# Fitting an antibody to a surface of mixed charge and grease

How do you cover greasy side chains without stranding the charges beside them? That is the problem posed by this site on a phosphopantetheine-binding protein from Pseudomonadota, where hydrophobic, acidic and basic residues mingle across helices and loops.

Target sequence: MTLTLERMRKDIADVLYVDPSEIGDDDNLPDLGLDSMRLMTLILGWEQAGLTADFGMLAEYETLGGWWTVISQHQAAG

Starting antibody Fv: VH: QITLKESGPTLVKPTQTLTLTCTVSGFPSTRYNDNWIRQPPGKALEWLGVIYLNGDKRYNAAFMSRLTITKDNSKNQVVLTMNNMDPVDTATYYCARLELRAGGGLDMYWGQGTLVTVSS VL: DIQMTQSPSSLSASVGDRVTITCKASQDVSALLAWYQQKPGKAPKLLIYDAINRATGVPDRFSGSGYGTDFTFTISSLQPEDIATYFCQQFGGNSYTFGQGTKLEIK

Structure prediction before any mutation:
């Protein structure tokens, strides 16, 4: 199972109740309202889809672009 | 705190076009979307569509061929247009704003609703 | 589109009872599920958002649980003012569809 950048954008937009076009790669996700509970919702959904990426490393980044860099590298290694 | 109010005709003849206006007053949040929802008498709520802050829209597939949602930011208004009205479209029509607050809380504000009757 | 099936369609309960209403989604909606209370002649009122969070000003007796397709709404101790119809709504699909509602009456 692989995540795509556009799947991640859609999932983030869904938990924030916005359209995916409103989520820029460099936008600060906490400023957009991504609190700890919504983050856990995203991670739970991705883990339930069978994605075993190191989601602990996402805490080092606050943008979709940073998250995508970590996730895409993890998926390529594995 | 915001308030929403639906306005427009309360009686429409079959085949006519319904236009309803939702007027929003109060200080707007930075992040929200506006929804149109209807409820036929004694029946369930039906979601019609949403318009997002950036102007993008989604429509219920059952209505999308005759439904348009637009907004006028200068007047703080969201407009529903529904073509080719039929007696089965008789319902109370609501506008509702979903706001994502700073800190992550979600609020939903509903207008009082307006009953639109479609009959000869 | 995602269909939401509420159960039961109606129920009667006594003051103080624990009341449970369920919604089942035809597809996975993650946690993107809300519960509403609608009193006769009034617009709906948001009670629960994101499946488990109480909206501002909502009493502690109202709670929600679930993830994915199966969701539960609970009133822990029914009060006389809780006479209403209750709806769920999902936000995980392209359309934001509602359940058909559950009419709650007090014995």
């Amino acid at each position: 199972m692989t995540l795509t950048l556009e799947r991640m954008r859609k999932d983030i937009a869904d938990v924030l109740y916005v359209d995916p076009s409103e989520i820029g790669d460099d936008d600060n996700l906490p400023d957009l309202g991504l609190d700890s509970m919504r983050l856990m919702t995203l991670i739970l959904g991705w883990e339930q889809a069978g994605l075993t990426a190191d989601f602990g490393m996402l805490a080092e980044y606050e943008t979709l672009g940073g998250w995508w860099t970590v996730i895409s590298q993890h998926q390529a290694a594995g | 705190q915001i308030t929403l109010k639906e306005s427009g005709p309360t009686l429409v003849k079959p085949t006519q076009t319904l236009t309803l206006t939702c007027t929003v007053s109060g200080f707007p949040s930075t992040r929200y979307n506006d929804n149109w929802i209807r409820q036929p008498p004694g029946k369930a709520l039906e979601w019609l569509g949403v318009i997002y802050l950036n102007g993008d829209k989604r429509y219920n597939a059952a209505f999308m061929s005759r439904l348009t949602i637009t907004k006028d930011n200068s007047k703080n208004q969201v407009v529903l247009t529904m073509n080719n009205m039929d007696p089965v479209d008789t319902a109370t029509y609501y506008c509702a704003r979903l706001e994502l607050r700073a800190g992550g809380g979600l609020d939903m504000y509903w207008g009082q609703g307006t009953l639109v009757t479609v009959s000869s | 589109d995602i269909q939401m099936t509420q159960s039961p369609s109606s129920l009667s309960a006594s003051v103080g009872d624990r009341v449970t209403i369920t919604c089942k989604a035809s597809q996975d909606v993650s946690a993107l599920l809300a519960w509403y209370q609608q009193k006769p002649g009034k617009a709906p009122k948001l009670l629960i958002y994101d499946a488990i969070n109480r909206a501002t000003g909502v009493p502690d007796r109202f709670s929600g649980s679930g993830y994915g397709t199966d969701f539960t709404f609970t009133i822990s101790s029914l009060q006389p003012e809780d006479i209403a119809t209750y709806f769920c709504q999902q936000f995980g699909g392209n359309s934001y569809t509602f359940g058909q509602g559950t009419k709650l009456e007090i014995k």

Every structure and every effect on binding here is computed, not measured. The prefixes H: and L: mark the antibody's heavy and light chains, and target residues have no prefix. Numbering runs sequentially along each chain, without an antibody scheme. Each round modifies the best design so far, called the baseline.

## Round 1

Problem: H:L106 rests on Y17, L:L32 covers D14 and V15, and L:D50 hydrogen-bonds to Y17 while forming a salt bridge with R38. What does H:L106W + L:L32M + L:D50L do?

Solution: The variant ranks far lower and is dropped. It cannot be placed reliably on the target, so its contacts are unknown. Leucine cannot make aspartate's polar bonds, and tryptophan may crowd Y17.

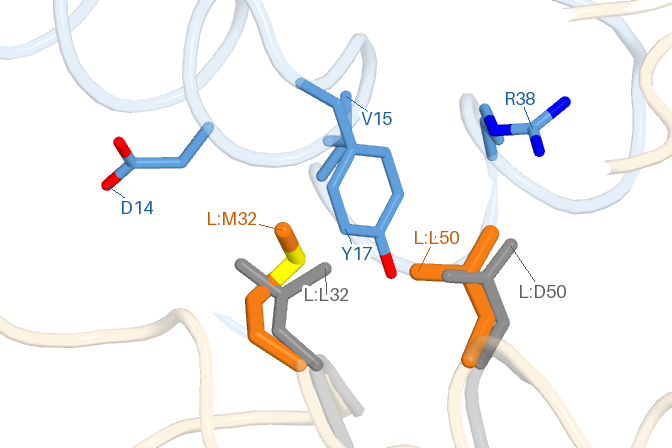
L:L32M + L:D50L overlaid on the earlier pose near D14, V15, Y17 and R38, with old side chains gray, new ones orange and target residues blue. In every panel, a dashed line is a polar contact in that particular model; some don't hold up in repeat predictions, and the text doesn't count them.

## Round 2

Problem: H:Y52 lies against V18 and D19, H:L100 meets L16, and L:G92 grazes K10 and D14. How does H:Y52F + H:L100I + L:G92K fare?

Solution: It comes out far ahead in the prediction and becomes the baseline. H:F52 keeps the same partners, H:I100 adds Y17, and L:K92 forms salt bridges with D11 and D14 despite the nearby positive K10. L:L32 also reaches Y17, while L:Y67 loses G45 and Q48. Charge pairing and fuller packing around Y17 are plausible causes, though they cannot be separated.

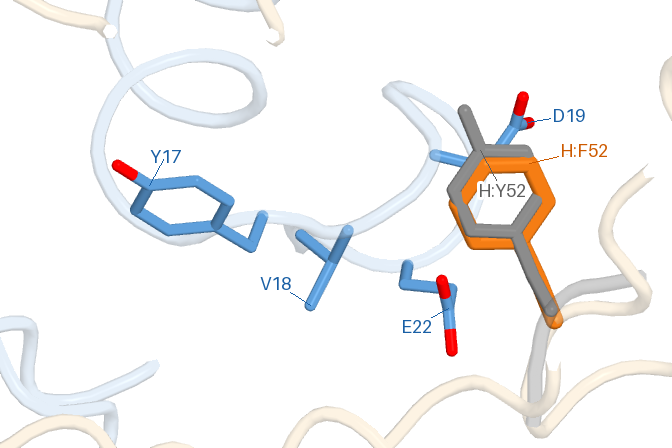
H:Y52F beside Y17, V18, D19 and E22.

## Round 3

Problem: In CDR-H2, H:N54 hydrogen-bonds to S21 and touches E22. What follows from H:N54K?

Solution: Computed binding goes up, and the lysine is kept. It bonds to the S21 backbone and still touches E22. Elsewhere, H:I100 leaves L16, and L:K92 parts from K10 and D11. A positive charge probably suits this acidic stretch, even without forming a salt bridge.

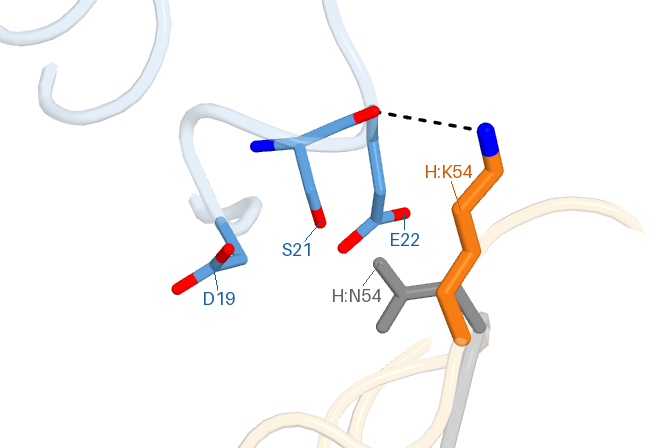
H:N54K with D19, S21 and E22.

## Round 4

Problem: H:K54 meets S21 and E22, the H:G104 backbone bonds to R38, L:A31 brushes T41, and L:D50 holds Y17 and R38. What about H:K54L + H:G104E + L:A31N + L:D50Y?

Solution: By the model, this design is far less likely to bind, so the baseline stands. No dependable pose emerges. Removing charges that complement the target at H:54 and L:50 is a possible cause.

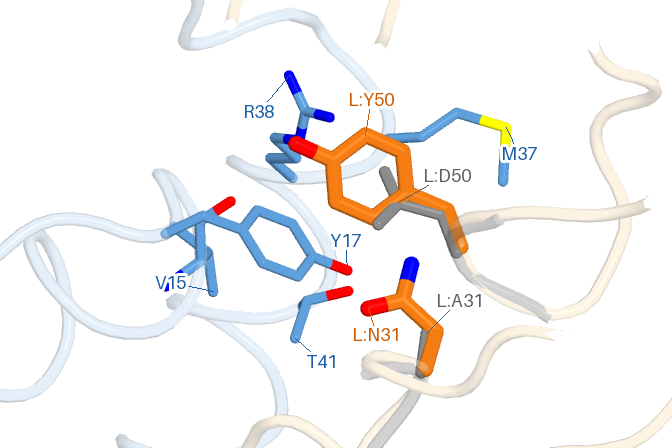
L:D50Y + L:A31N overlaid on the earlier pose near V15, Y17, M37, R38 and T41.

## Round 5

Problem: L:I52, in CDR-L2, only just reaches M37. Does L:I52F make a difference?

Solution: The ranking hardly moves, and isoleucine stays. Phenylalanine does settle against M37, but this contact with a flexible side chain apparently adds little.

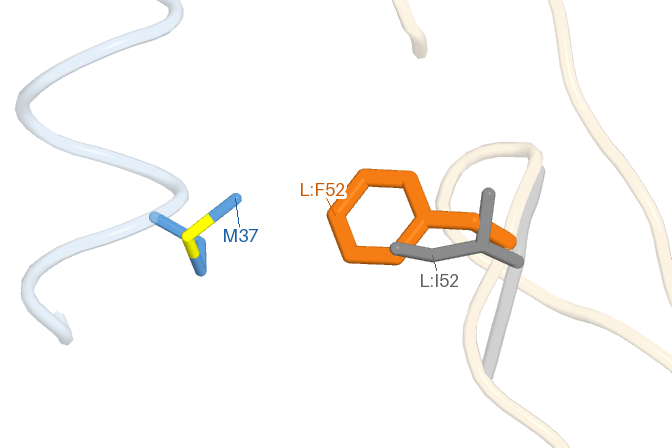
L:I52F next to M37.

## Round 6

Problem: H:L106, in CDR-H3, sits against Y17. What happens when H:L106I moves the side chain's branch point?

Solution: The prediction is about level, leaving the baseline unchanged. Isoleucine also contacts Y17, suggesting that either isomer supplies enough nonpolar surface.

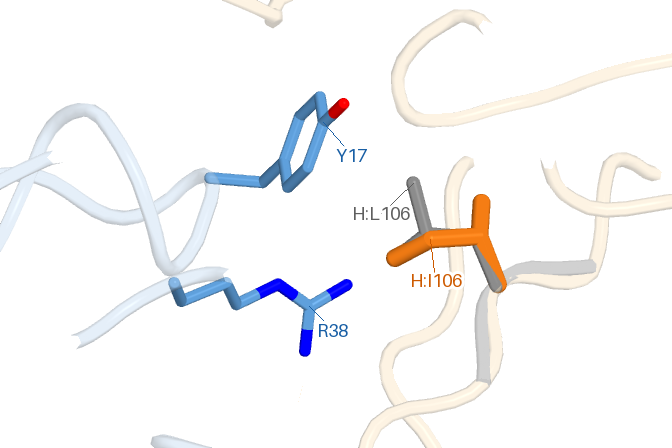
H:L106I with Y17 and R38.

## Round 7

Problem: H:L106 touches Y17. In CDR-L1, L:V29 has no lasting target contact, while L:S30 and L:A31 skim T41. Where does H:L106I + L:V29I + L:S30L + L:A31F land?

Solution: It outperforms the baseline in silico, and all four substitutions carry forward. L:L30 leans on T41, and L:F31 spreads across V15, M37, R38 and T41. H:I106 keeps Y17, and L:I29 still lacks a steady partner. L:D50 gains M37, L:K92 nears K10 again, and H:G104 loses its bond to R38.

Since H:L106I alone is neutral, the gain probably comes from CDR-L1, where larger hydrophobic side chains cover helical surface that small ones could hardly reach.

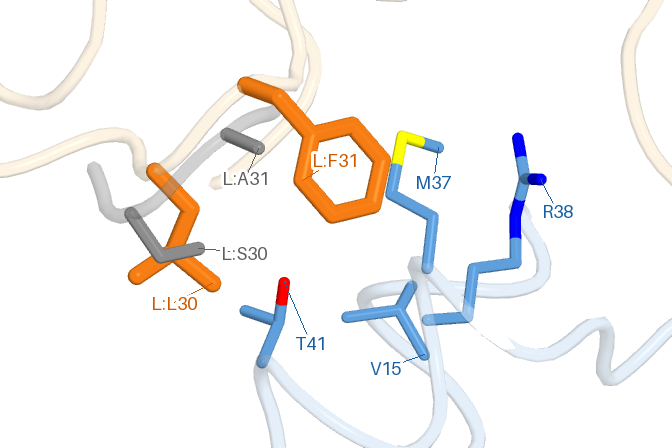
L:A31F + L:S30L with V15, M37, R38 and T41.

## Round 8

Problem: H:R31, in CDR-H1, rests on the target's L32. How does H:R31I compare?

Solution: It ranks lower and is discarded. Isoleucine still touches that leucine, the H:L53 and H:K54 backbones gain bonds to E22, and H:I100 regains L16. These contacts do not explain the decline. Arginine's charge may help at longer range on this acidic target.

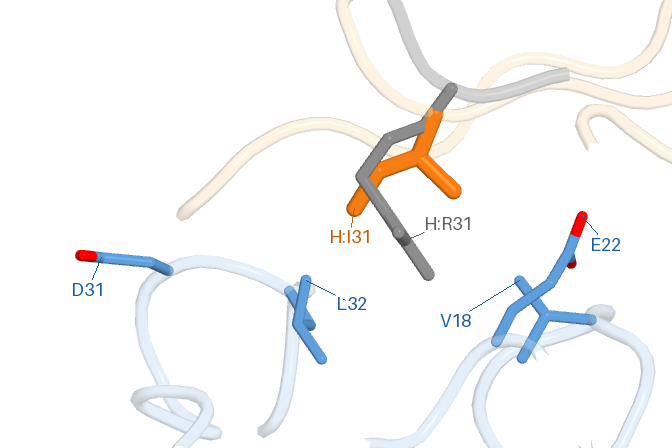
H:R31I among target residues V18, E22, D31 and L32.

## Round 9

Problem: H:G104, in CDR-H3, now makes only glancing contact with G33, D35 and R38. What does H:G104S change?

Solution: Computed binding holds about steady, so glycine remains. Serine touches D35 and hydrogen-bonds to it, perhaps merely replacing bonds that both would otherwise make with water.

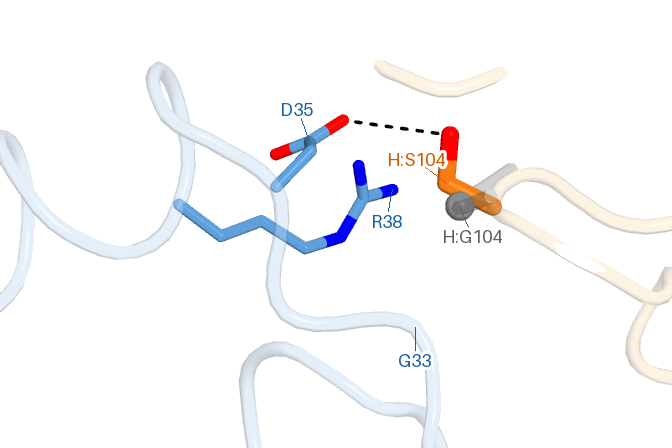
H:G104S near G33, D35 and R38.

## Round 10

Problem: H:L98 and L:F91 both contact Y17, and L:L30 covers T41. What is the effect of H:L98R + L:L30R + L:F91V?

Solution: The variant falls far behind in the prediction and is set aside. All three positions keep their partners, and new contacts include a salt bridge from L:R30 to D11, but L:K92 loses its bridge to D14. Burying a charge beside Y17 while removing an aromatic neighbor may outweigh the additions.

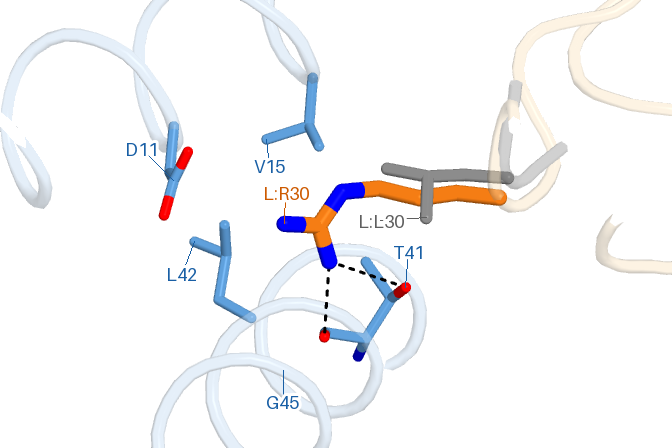
L:L30R with target residues D11, V15, T41, L42 and G45.

## Round 11

Problem: H:F52 touches V18 and D19, H:K54 meets S21 and E22, H:D56 bonds to S21 beside the like-charged D19, and L:K92 pairs with D14. How does H:F52Y + H:K54N + H:D56A + L:K92S perform?

Solution: It underperforms in silico, and the baseline holds. H:Y52 and H:N54 retain those neighbors, but H:A56 loses the S21 bond and L:S92 scarcely reaches K10 and D14. Giving up both lysines likely costs more than easing repulsion at D19 returns, consistent with round 3.

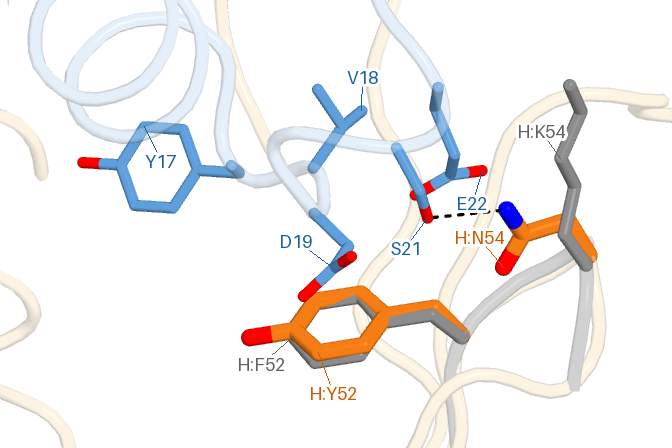
H:F52Y + H:K54N alongside Y17, V18, D19, S21 and E22.

## Round 12

Problem: H:K54 contacts S21 and E22, while H:I106 and L:F91 border Y17. What comes of H:K54N + H:I106L + L:F91M?

Solution: Computed binding goes down sharply, and nothing is kept. H:N54 bonds to S21 but leaves E22, H:L106 and L:M91 still touch Y17, and H:G104 regains its R38 bond. Undoing round 3 probably hurts, and flexible methionine may support Y17 less well than a flat ring does.

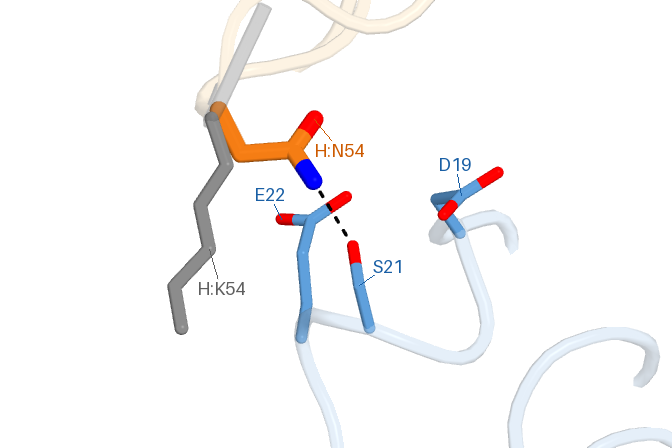
H:K54N beside D19, S21 and E22.

## Round 13

Problem: H:D56 sits by D19 and bonds to S21, H:G104 grazes G33, D35 and R38, and L:L32 covers D14, V15 and Y17. Where does H:D56Y + H:G104D + L:L32S rank?

Solution: It ranks far lower, so the baseline stays. H:Y56 touches D19 and S21 without the hydrogen bond, H:D104 finds no stable partner, and L:S32 only brushes D14 and V15. L:D50 also slips off M37. Lost hydrophobic cover and an unpaired acid are plausible costs.

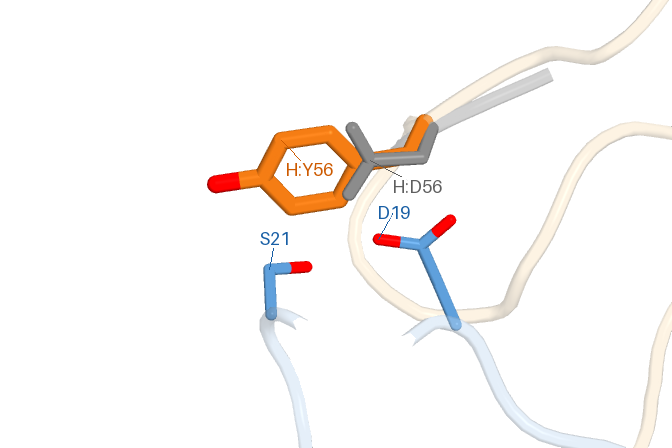
H:D56Y with D19 and S21.

## Round 14

Problem: H:F52 lies on V18 and D19, L:F31 spans V15, M37, R38 and T41, and L:F91 meets Y17. What does H:F52R + L:F31M + L:F91R bring?

Solution: The model makes it much less likely to bind, and it is not adopted. Both arginines keep the rings' partners, but L:M31 misses M37. Losses elsewhere include the H:K54 bond to S21 and a salt bridge between H:R58 and D19. Even on an acidic target, positive charge may be unwelcome where it must be buried.

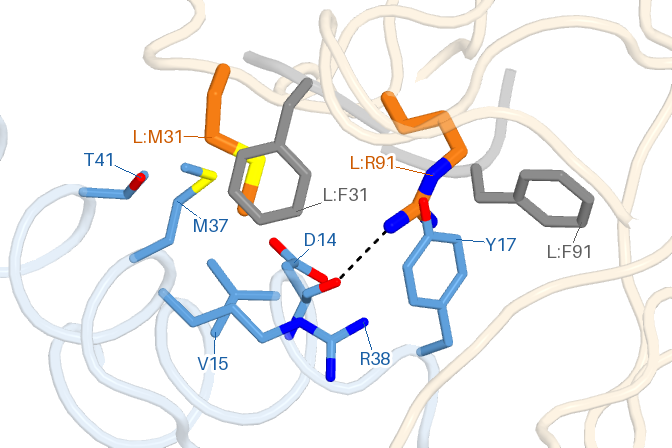
L:F31M + L:F91R amid D14, V15, Y17, M37, R38 and T41.

## Round 15

Problem: H:R58 pairs with D19, L:D50 engages Y17, M37 and R38, and L:F91 adjoins Y17. How does H:R58H + L:D50T + L:F91D turn out?

Solution: It comes out far behind in the prediction and is rejected. H:H58 offers D19 a hydrogen bond in place of the salt bridge. L:T50 touches Y17 without aspartate's polar bonds, and L:D91 puts an acid against that tyrosine. Lost ion pairs and a buried charge could both contribute.

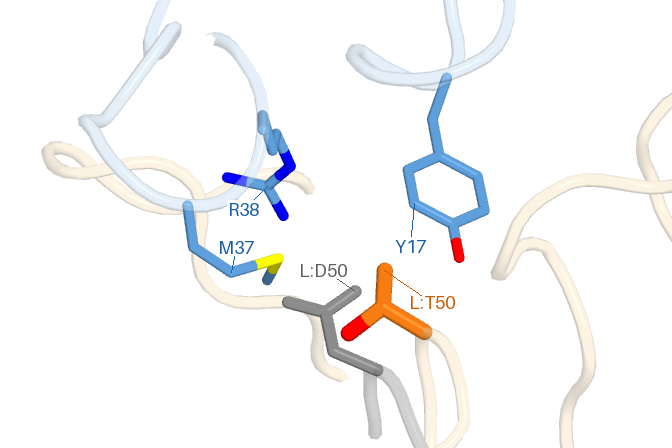
L:D50T near Y17, M37 and R38.

## Round 16

Problem: H:G104 skims G33, D35 and R38, H:I106 contacts Y17, and L:L32 lies over D14, V15 and Y17. What results from H:G104I + H:I106V + L:L32F?

Solution: It underperforms heavily in silico, and the baseline is retained. H:I104 makes no persistent contact, H:V106 keeps Y17, and L:F32 holds D14 and V15 but loses Y17. Nearby, L:L30 leaves T41 and L:F31 leaves V15, suggesting that the added ring disturbs the fit of CDR-L1.

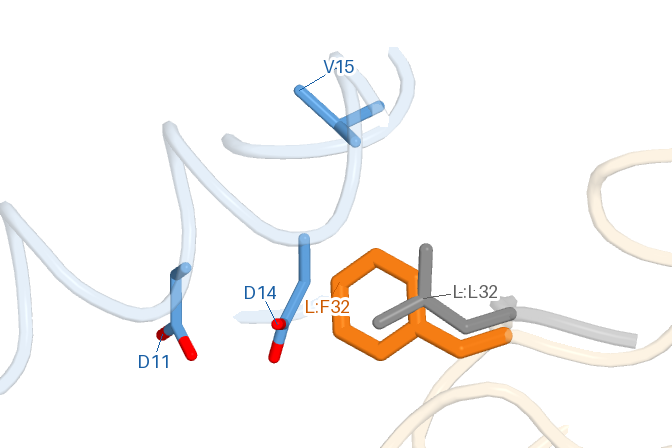
L:L32F near D11, D14 and V15, with the old binder overlaid on the new pose.

## What this target wants

The best design is the one from round 7, which ranks far higher than the start. It carries H:Y52F + H:N54K + H:L100I + H:L106I + L:V29I + L:S30L + L:A31F + L:G92K.

Final sequence: VH: QITLKESGPTLVKPTQTLTLTCTVSGFPSTRYNDNWIRQPPGKALEWLGVIFLKGDKRYNAAFMSRLTITKDNSKNQVVLTMNNMDPVDTATYYCARLEIRAGGGIDMYWGQGTLVTVSS VL: DIQMTQSPSSLSASVGDRVTITCKASQDILFLLAWYQQKPGKAPKLLIYDAINRATGVPDRFSGSGYGTDFTFTISSLQPEDIATYFCQQFKGNSYTFGQGTKLEIK

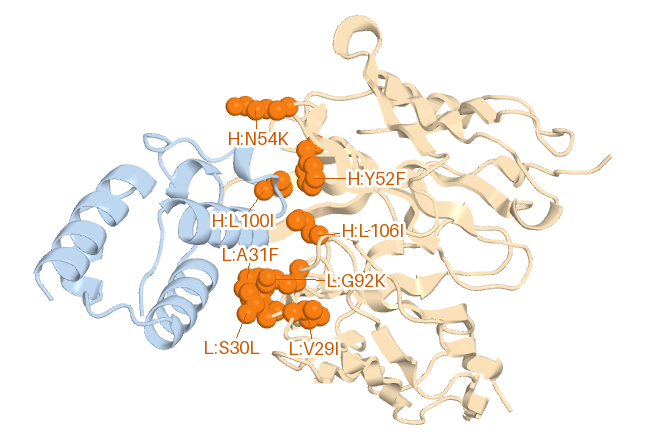
The whole final complex, with the target pale blue, the binder pale orange and side chains that differ from the start as orange spheres.

The predictions favor a hydrophobic pocket around Y17, built from H:L98, H:I100, H:I106, L:L32 and L:F91, with leucine also acceptable at H:106. Polar partners complete it: H:N33 bonds to the Y17 backbone, and L:D50 links Y17 with R38. Next door, they favor large nonpolar residues at L:30 and L:31 over the helical patch around T41.

At the acidic edges, the preferred design has positive side chains, with H:K54 near E22, H:R58 at D19 and L:K92 at D14. It also keeps H:R31, a ring at H:52 against V18, and the H:D56 bond to S21. Of these, only H:K54 and H:R31 are supported by single substitutions.

The predictions argue against putting new charges into the Y17 pocket or replacing L:L32, L:D50 or L:F91. Every such variant ranks far lower, although each carries other substitutions too. Extra contacts at L:52 and H:104 leave computed binding about the same, so judge a side chain by how well its chemistry suits its surroundings as well as by what it touches.